The target is an archaeal nucleoside 2-deoxyribosyltransferase.

Target sequence: MKKVFIGQAVTGQDIESLKKEMERVYSALSQAGYKPYSTLEEEGRNKFQKAGDWIRHAFETIDKHDIFLAIVRTEHRSEGMLMEIGYVLSKKKKLVLAINKNVKNSYLADVADEVIEWETLDELESKLEKLKI

Starting antibody Fv, with VH and VL each numbered sequentially: VH: EVQLQESGPSLVKPSQTLSLTCSVTGDSIKDKLWSWIRKFPGNKLEYMGYIRDEGDIYYHPSLKSRISITRDTSKNQYYLQLNSVTTEDTATYYCARFGLDYWGQGTSVTVSS VL: DIVLTQSPATLSVTPGDSVSLSCRASQSVIKILHWYQQKSHESPRLLIKYANRLQSGIPSRFSGSGSGTDFTLSINSVETEDFGMYFCQQSYDLPFTFGGGTKLEIK

Predicted starting complex, target first:
Amino acid sequence: MKKVFIGQAVTGQDIESLKKEMERVYSALSQAGYKPYSTLEEEGRNKFQKAGDWIRHAFETIDKHDIFLAIVRTEHRSEGMLMEIGYVLSKKKKLVLAINKNVKNSYLADVADEVIEWETLDELESKLEKLKI
Amino acid sequence: EVQLQESGPSLVKPSQTLSLTCSVTGDSIKDKLWSWIRKFPGNKLEYMGYIRDEGDIYYHPSLKSRISITRDTSKNQYYLQLNSVTTEDTATYYCARFGLDYWGQGTSVTVSS
Amino acid sequence: DIVLTQSPATLSVTPGDSVSLSCRASQSVIKILHWYQQKSHESPRLLIKYANRLQSGIPSRFSGSGSGTDFTLSINSVETEDFGMYFCQQSYDLPFTFGGGTKLEIK
């Protein structure tokens, strides 16, 4: 079963709402036969007091996964997610981009191995359930 | 309505090969994942493996040296082959859709001299 | 392997009672944990997917809760057709594993 690391913007988000949304994403990927993961599931996240340490931990975790799934909801740029995508590209790891239709002028679609466009969470869930990588 | 039905022998001798067929109606096996599960005496359930297609197959590590799961999309069937069986392979065998939402009725297989 | 431990092993109740069945995972499965009912001489029946999603055709007296390692199946006002075996199962990591079961029986 291929392992999917999910990258997304976390800083400034309502964490409780994001966790609920991600439960639907996890179930969709599990239904498609993949093992989902994101840093939202890590206990002890507070042990990393520096942002640089958290990012390096993410790189180590990405190394243990087969696929990187980037979820882009808005035009807001996440430094962490962009660094993770850059790492993924340099390691030639498979990049899947799930990008909201309201996001414009993104180079990410040009570098992704697969692009999923979505407008609602229901649509995202339905497309991820059918994901073939 | 999706239905699955197992068929095959109910008795197999030690060291022989157990071969089971799952016939699926009401759904196409193409483009979906399909599972084999067994239930031992004493109510212990074991997930044996799945097949999506010939390039996407999973086998339980304890069975990997002697299990094969294959399919025939033209017959809408998928198959379990378990080589070199012992009495410890005595179980009820189920086929099921990957989400385990639809199960066959199960077939009881005894491995005995 | 992720071990699922179900408790109690047997639960004796009178119809109309409300009950809770426990499933504990040896490591987090987030919410990728499912519940099945199996009656004698029948195949397992899926009740709950992903910890709390009631399946179509399953009575609303069944519900599920939990996340991570601790999960609960609840039955409000047990009916006579509810007696049988209950299994939890995780599909988070391979090999997929089942719990040992809880027998729900009439008192």
């Amino acid at each position: 079963m291929k392992k999917v690391f999910i990258g997304q913007a976390v800083t400034g988000q309502d964490i409780e709402s994001l966790k609920k949304e991600m439960e639907r994403v996890y179930s969709a990927l599990s239904q498609a036969g993949y093992k989902p993961y994101s840093t939202l599931e890590e206990e002890g996240r507070n042990k990393f007091q520096k942002a640089g340490d958290w990012i390096r931990h993410a790189f180590e975790t990405i190394d243990k996964h087969d696929i990187f799934l980037a979820i882009v909801r808005t035009e807001h740029r996440s430094e962490g997610m962009l660094m993770e995508i850059g790492y993924v590209l340099s390691k030639k790891k498979k990049l899947v981009l799930a990008i909201n239709k309201n996001v414009k002028n993104s180079y990410l679609a040009d570098v992704a191995d697969e692009v999923i466009e979505w407008e609602t969470l229901d649509e995202l869930e339905s497309k991820l359930e059918k994901l073939k990588i | 309505e999706v239905q699955l039905q197992e068929s095959g022998p109910s008795l197999v001798k030690p060291s022989q090969t157990l071969s089971l067929t799952c016939s699926v109606t009401g759904d196409s096996i193409k483009d979906k994942l399909w599972s084999w599960i067994r239930k031992f005496p004493g109510n212990k359930l074991e997930y044996m493996g799945y097949i999506r297609d010939e390039g996407d197959i999973y086998y339980h590590p304890s069975l990997k040296s002697r299990i094969s799961i294959t399919r025939d999309t033209s017959k809408n069937q998928y198959y379990l082959q378990l080589n070199s069986v012992t009495t410890e392979d005595t179980a009820t065998y189920y086929c099921a859709r990957f989400g385990l939402d639809y199960w066959g009725q199960g077939t009881s297989v005894t491995v005995s001299s | 392997d992720i071990v699922l431990t179900q408790s109690p092993a047997t639960l004796s109740v009178t119809p109309g009672d409300s009950v809770s069945l426990s499933c504990r995972a040896s490591q987090s499965v987030i919410k990728i944990l499912h519940w099945y009912q199996q009656k004698s001489h029948e195949s397992p029946r899926l009740l709950i997917k992903y910890a709390n999603r009631l399946q179509s055709g399953i009575p609303s007296r069944f519900s599920g809760s939990g996340s991570g390692t601790d999960f609960t199946l609840s039955i409000n006002s047990v009916e006579t057709e509810d007696f049988g075996m209950y299994f939890c199962q995780q599909s988070y990591d391979l090999p997929f594993t089942f719990g040992g079961g809880t027998k729900l029986e009439i008192k």

All structures and binding effects here come from computation, not measurement.

## Round 1: VH 33 and VL 53

We begin with VH Leu33Val and VL Arg53His. The leucine grazes target Ala32, while the arginine hydrogen-bonds to target Ser27 and forms a salt bridge with target Glu125.

The predicted binding outlook is strongly negative, so the starting design remains the parent. No reliable complex emerges. Histidine, shorter and mostly uncharged, may be a poor stand-in for arginine, but either substitution could be responsible.

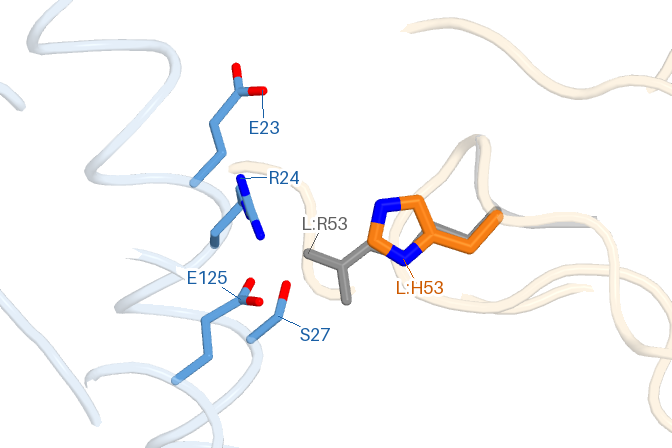
VL Arg53His near target Glu23, Arg24, Ser27 and Glu125, with the old side chain gray, the new one orange and target residues blue. Only one of the repeated predictions is pictured each time, with dashes for its possible hydrogen bonds; the text follows the consensus of the predictions, so the two can differ.

## Round 2: VH 98 and VL 94

VH Phe98Leu replaces a ring resting against target Gly33, and VL Leu94Tyr enlarges a side chain touching target Met1.

The pair is expected to weaken binding greatly and is dropped. VL Tyr94 still meets Met1, but VH Leu98 only brushes target Gln31. Glycine leaves backbone exposed for a flat ring to cover, so losing that fit is a plausible cause.

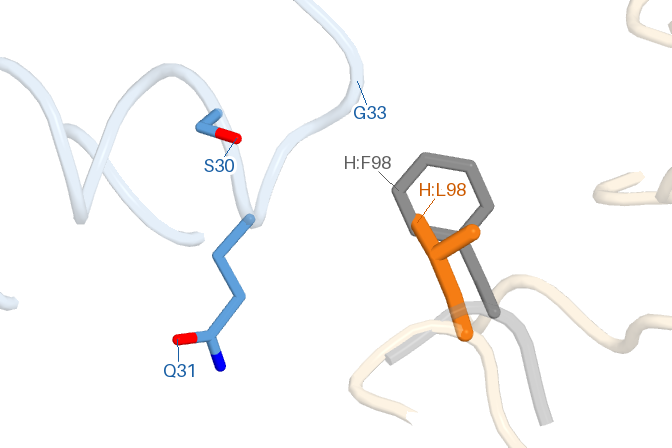
VH Phe98Leu with target Ser30, Gln31 and Gly33.

## Round 3: VH 32 and VL 31

Next come VH Lys32Leu and VL Lys31Arg. The VH lysine has no stable target contact; the VL lysine lies against target Glu23 in a salt bridge.

The binder with both is predicted to roughly match the parent, which stays. VL Arg31 preserves the bridge and VH Leu32 remains uninvolved, suggesting that either positive side chain can serve Glu23.

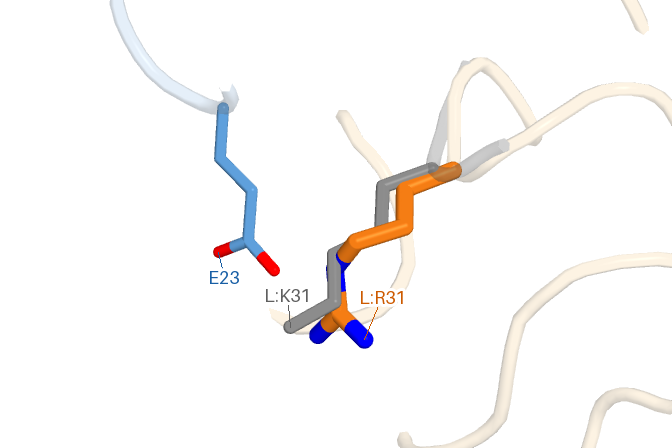
VL Lys31Arg beside target Glu23.

## Round 4: VH 31 and VL 53

VH Asp31Asn alters a residue just within reach of target Lys132, and VL Arg53Lys shortens the partner of target Ser27 and Glu125.

Seemingly, this variant's computed affinity is about the same as the parent's, and it is not adopted. Neither new residue holds a contact. The arginine's bonds thus look dispensable, and their loss alone probably cannot explain round 1.

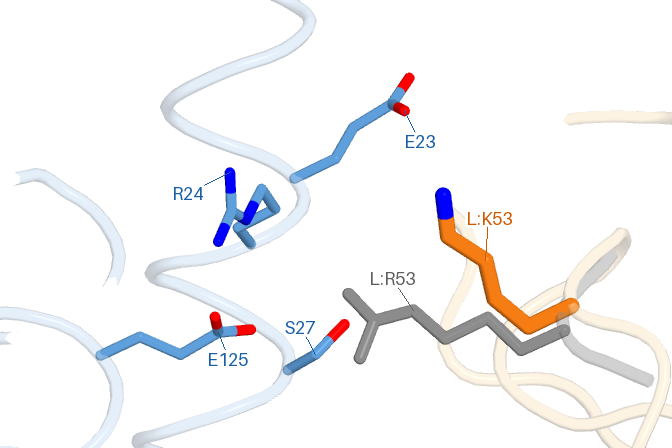
VL Arg53Lys with target Glu23, Arg24, Ser27 and Glu125.

## Round 5: VL 91

VL Ser91Pro changes a CDR-L3 residue that lightly touches target Ser30.

Given this proline, the binder is predicted to bind better, and it becomes the parent. The Ser30 contact stays light, but neighbouring VL Tyr92 now also packs against target Pro36. Proline restricts the backbone and may hold the loop in a shape that seats the tyrosine better.

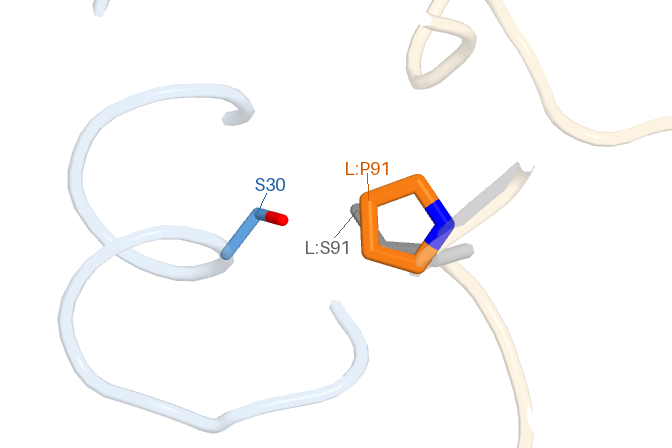
VL Ser91Pro beside target Ser30.

## Round 6: VH 98

VH Phe98Ala cuts the CDR-H3 side chain covering target Gly33 down to a methyl group.

The modelled binding outlook is sharply negative, and the parent stands. No dependable bound arrangement is found. As a lone substitution, this supports the inference from round 2 that the ring helps anchor the interface.

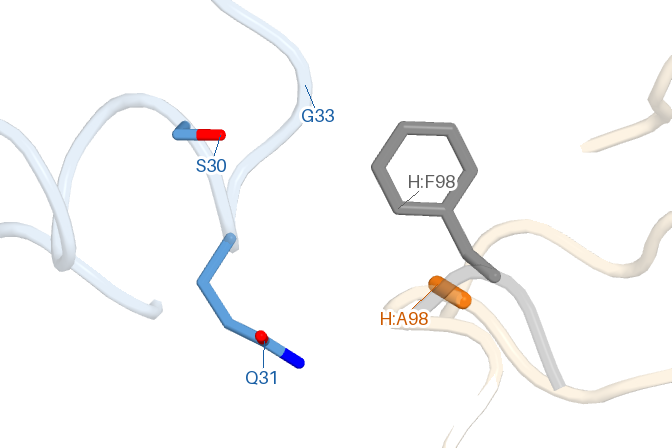
VH Phe98Ala, laid onto the parent's pose, with target Ser30, Gln31 and Gly33.

## Round 7: VL 92 and 93

VL Tyr92Met and VL Asp93Arg change adjacent CDR-L3 residues. The tyrosine lies against target Lys35 and Pro36, and the aspartate forms a salt bridge with that lysine.

Together they are expected to weaken binding severely and are discarded. The variant cannot be placed with confidence. Arginine would probably repel Lys35, and methionine lacks the ring's broad face, though these effects cannot be separated.

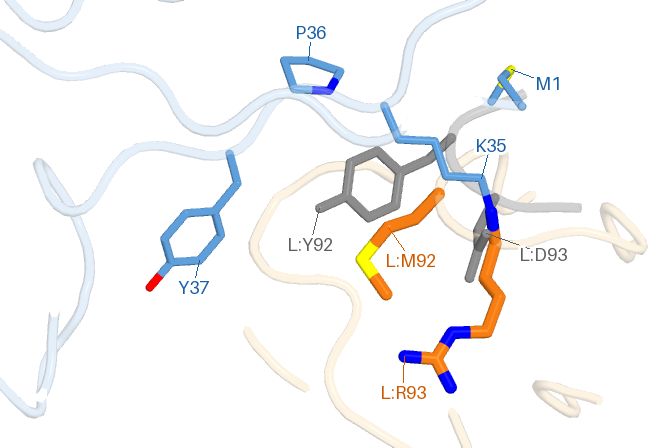
VL Tyr92Met and Asp93Arg with target Met1, Lys35, Pro36 and Tyr37.

## Round 8: VL 53 and 94

VL Arg53Trp accompanies VL Leu94Tyr. In this parent, the arginine bonds with target Ser27, Glu125 and the Glu23 backbone, while the leucine meets target Met1.

In the prediction, this binder falls far short of the parent and is set aside. It has no convincing docked position. Added bulk may crowd either site, and the tyrosine's presence in round 2 makes it a suspect too.

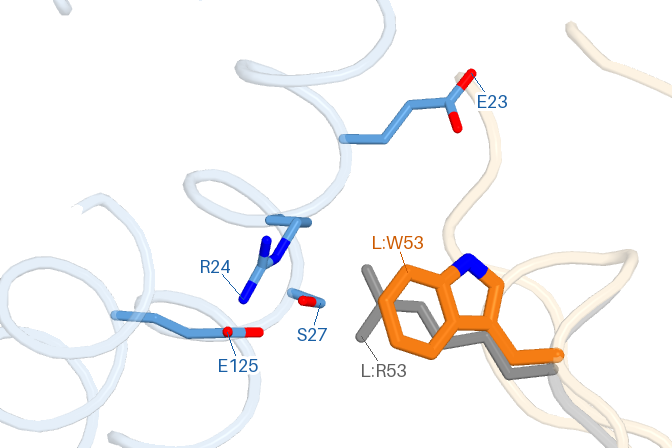
VL Arg53Trp, laid onto the parent's pose, with target Glu23, Arg24, Ser27 and Glu125.

## Round 9: VH 50

VH Tyr50Ala removes a CDR-H2 ring that only skims target Met1.

The variant's modelled affinity appears lower than the parent's, so tyrosine stays. Alanine makes no lasting target contact. The ring may contribute more than its light touch suggests, perhaps by supporting nearby binder side chains.

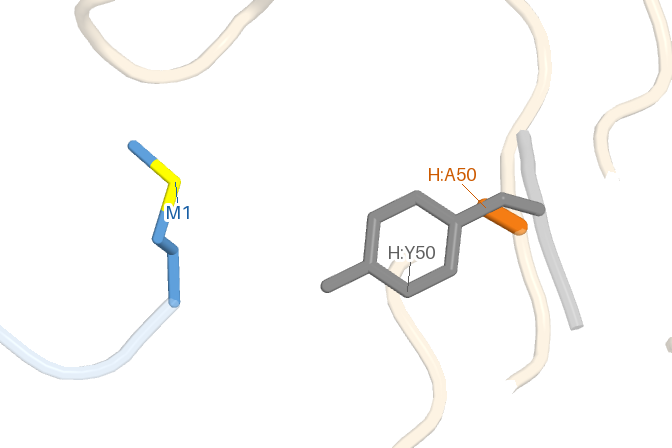
VH Tyr50Ala beside target Met1.

## Round 10: VH 55 and 99

VH Gly55Glu in CDR-H2 and VH Gly99Thr in CDR-H3 add side chains where neither glycine steadily touches the target.

With both, the binder is predicted to bind better and becomes the new parent. VH Thr99 packs against target Gln31, while VH Glu55 finds no partner. The threonine may fill a small gap, but either substitution could also help by stiffening its loop.

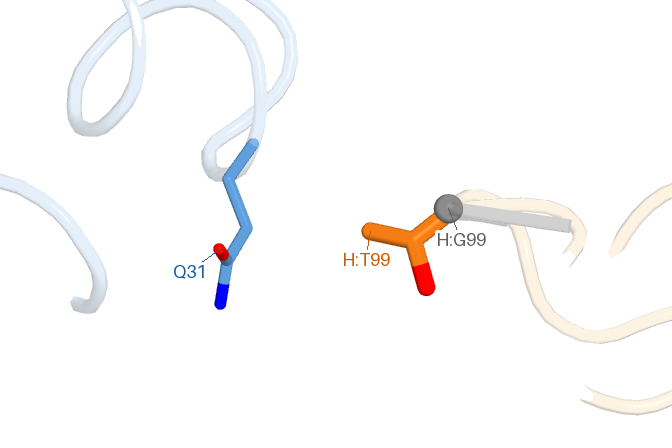
VH Gly99Thr beside target Gln31.

## Round 11: VH 52 and VL 91

VH Arg52Pro replaces a hydrogen-bond donor to the backbone of target Ala32, and VL Pro91Phe replaces the proline grazing target Ser30.

The computed binding outlook is very unfavorable, and neither is kept. VH Pro52 loses contact, and VL Phe91 still only grazes Ser30. The missing hydrogen bond, a distorted CDR-H2 and the loss of the VL proline could all contribute.

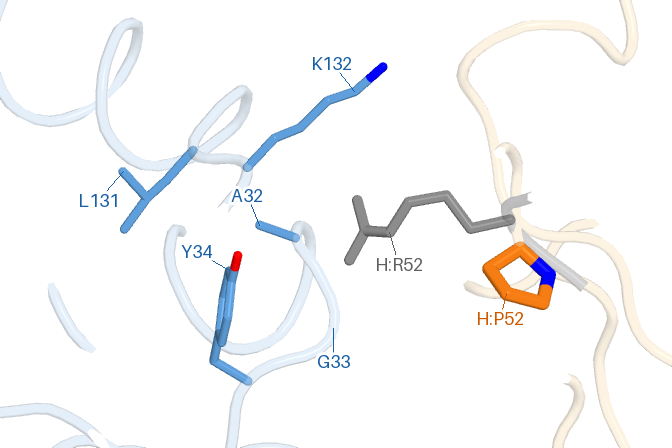
VH Arg52Pro with target Ala32, Gly33, Tyr34, Leu131 and Lys132.

## Round 12: VL 50

VL Tyr50His shrinks a CDR-L2 ring that sits against target Ser27 and hydrogen-bonds to its backbone.

This is expected to weaken binding, so the parent is retained. Yet histidine hydrogen-bonds to Ser27 and touches both it and target Gln31. VL Lys49 also gains a hydrogen bond to Gln31, and VL Arg53 a salt bridge to target Glu125 that this parent lacks. The contacts do not explain the result: more bonds need not mean a better design.

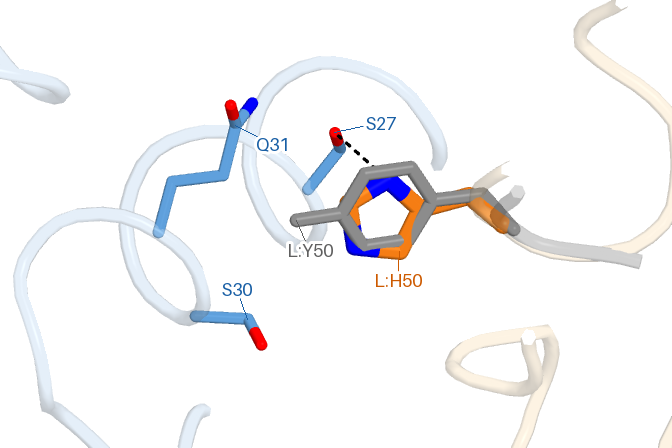
VL Tyr50His with target Ser27, Ser30 and Gln31.

## Round 13: VL 31 and 93

VL Lys31Arg and VL Asp93Glu lengthen two side chains without changing charge. The originals pack against and form salt bridges with target Glu23 and Lys35, respectively.

This binder is predicted to underperform the parent by a wide margin and is dropped. Both bridges survive, but the packing disappears. Since Lys31Arg seemed tolerated in round 3, suspicion falls on the glutamate or the combination.

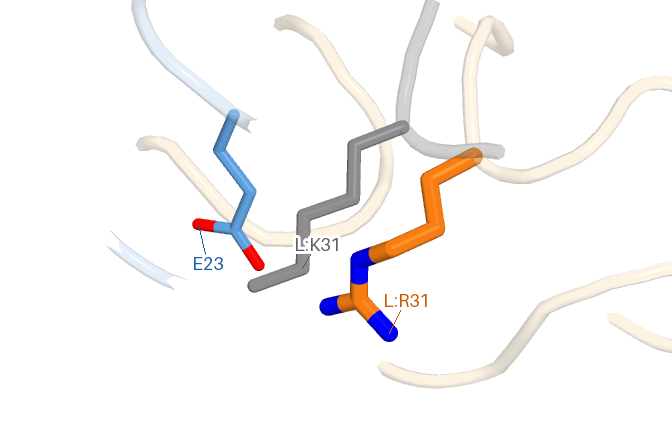
VL Lys31Arg beside target Glu23.

## Round 14: VH 30 and VL 94

VH Lys30Asp reverses a CDR-H1 charge with no steady target partner, and VL Leu94Val trims the side chain against target Met1.

The variant's predicted affinity appears higher than the parent's, and both substitutions carry forward. Valine keeps the Met1 contact, while VH Asp30 has none of its own. A snugger valine or a more negative surface near target Lys132 might account for the gain.

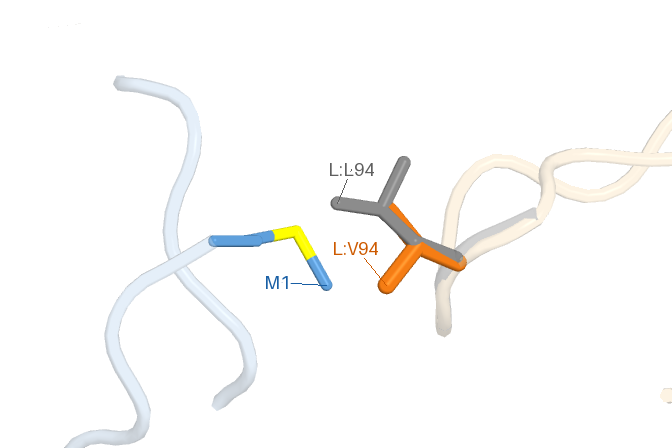
VL Leu94Val beside target Met1.

## Round 15: VH 50

VH Tyr50Ile puts a branched hydrophobic side chain in place of the ring, which now brushes target Met1 and Gly33.

Given isoleucine, the binder is predicted to bind worse, so tyrosine remains. Like alanine earlier, isoleucine holds no target contact, suggesting that the ring's reach or shape matters beyond hydrophobicity.

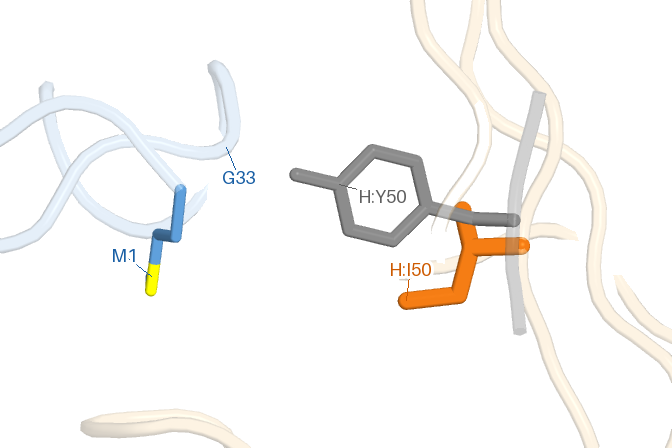
VH Tyr50Ile with target Met1 and Gly33.

## Round 16: VH 98 and VL 50

VH Phe98Gln and VL Tyr50His replace the rings against target Gly33 and Ser27, respectively.

The predicted binding outlook is negative, and the parent is unchanged. Glutamine leaves Gly33 to pack against target Gln31 and bond to its backbone; histidine touches Ser27 without a hydrogen bond. VL Lys49 gains a bond to Gln31, but VH Asp53 loses its salt bridge with target Lys132. Histidine alone was already unfavorable, so glutamine's share is unclear; its new bond may partly offset the missing ring.

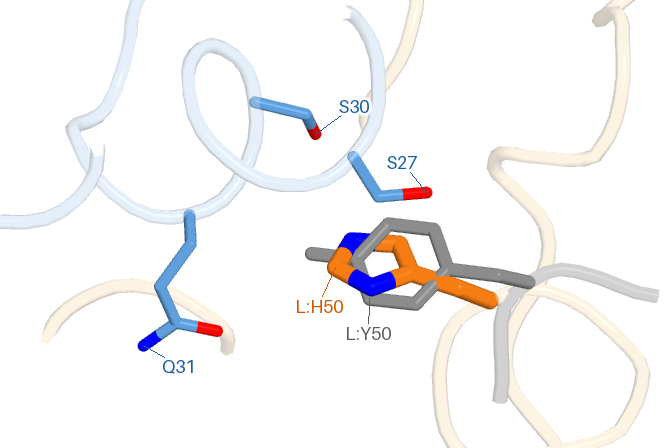
VL Tyr50His with target Ser27, Ser30 and Gln31.

## Round 17: VL 92

VL Tyr92Glu puts a negative charge in place of the ring lying along target Lys35 and Pro36.

It is expected to weaken binding greatly and is not kept. Glutamate forms a salt bridge with Lys35 but loses the packing against both residues. With VL Asp93 already serving that lysine in the parent, another charge probably cannot repay the lost surface.

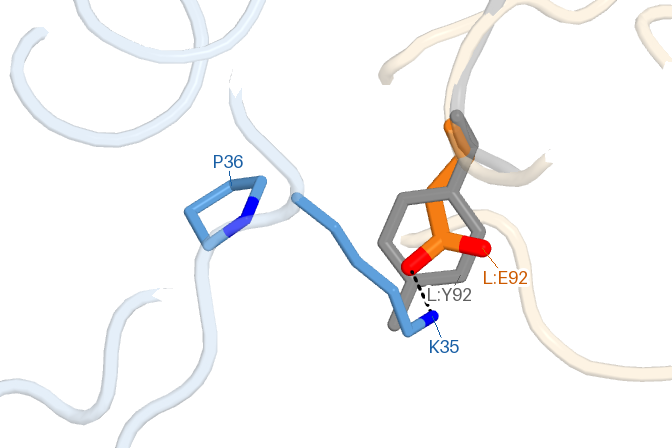
VL Tyr92Glu with target Lys35 and Pro36.

## The resulting design

The best design is the one from round 14: VH: EVQLQESGPSLVKPSQTLSLTCSVTGDSIDDKLWSWIRKFPGNKLEYMGYIRDEEDIYYHPSLKSRISITRDTSKNQYYLQLNSVTTEDTATYYCARFTLDYWGQGTSVTVSS VL: DIVLTQSPATLSVTPGDSVSLSCRASQSVIKILHWYQQKSHESPRLLIKYANRLQSGIPSRFSGSGSGTDFTLSINSVETEDFGMYFCQQPYDVPFTFGGGTKLEIK

It carries VH Lys30Asp, Gly55Glu and Gly99Thr with VL Ser91Pro and Leu94Val, and is predicted to bind far better than the start.

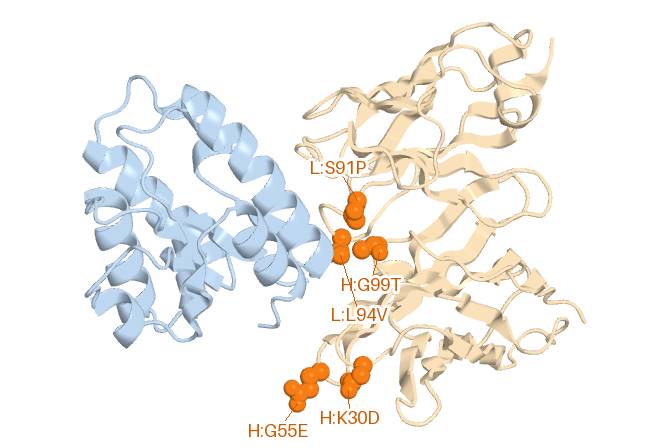
The final complex, with the target pale blue, the binder pale orange and side chains that differ from the start as orange spheres.

The predictions favor aromatic rings at the main packing sites: VH Phe98 on target Gly33, VL Tyr92 on target Lys35 and Pro36, and VL Tyr50 on target Ser27, with VH Tyr50 near target Met1. They also favor proline at VL 91 and, less certainly because each arrived in a pair, compact VH Thr99 against target Gln31 and VL Val94 against Met1.

Around these, the favored design matches charges: VL Lys31 with target Glu23, VL Asp93 with target Lys35, and VH Asp31 and Asp53 with target Lys132. VH Arg52 holds the backbone of target Ala32. The predictions argue against trading rings for smaller or more polar side chains, or lengthening both VL salt-bridge residues together. On paired evidence only, they also discourage rings at VL 53 and 94, a positive charge at VL 93 and proline at VH 52.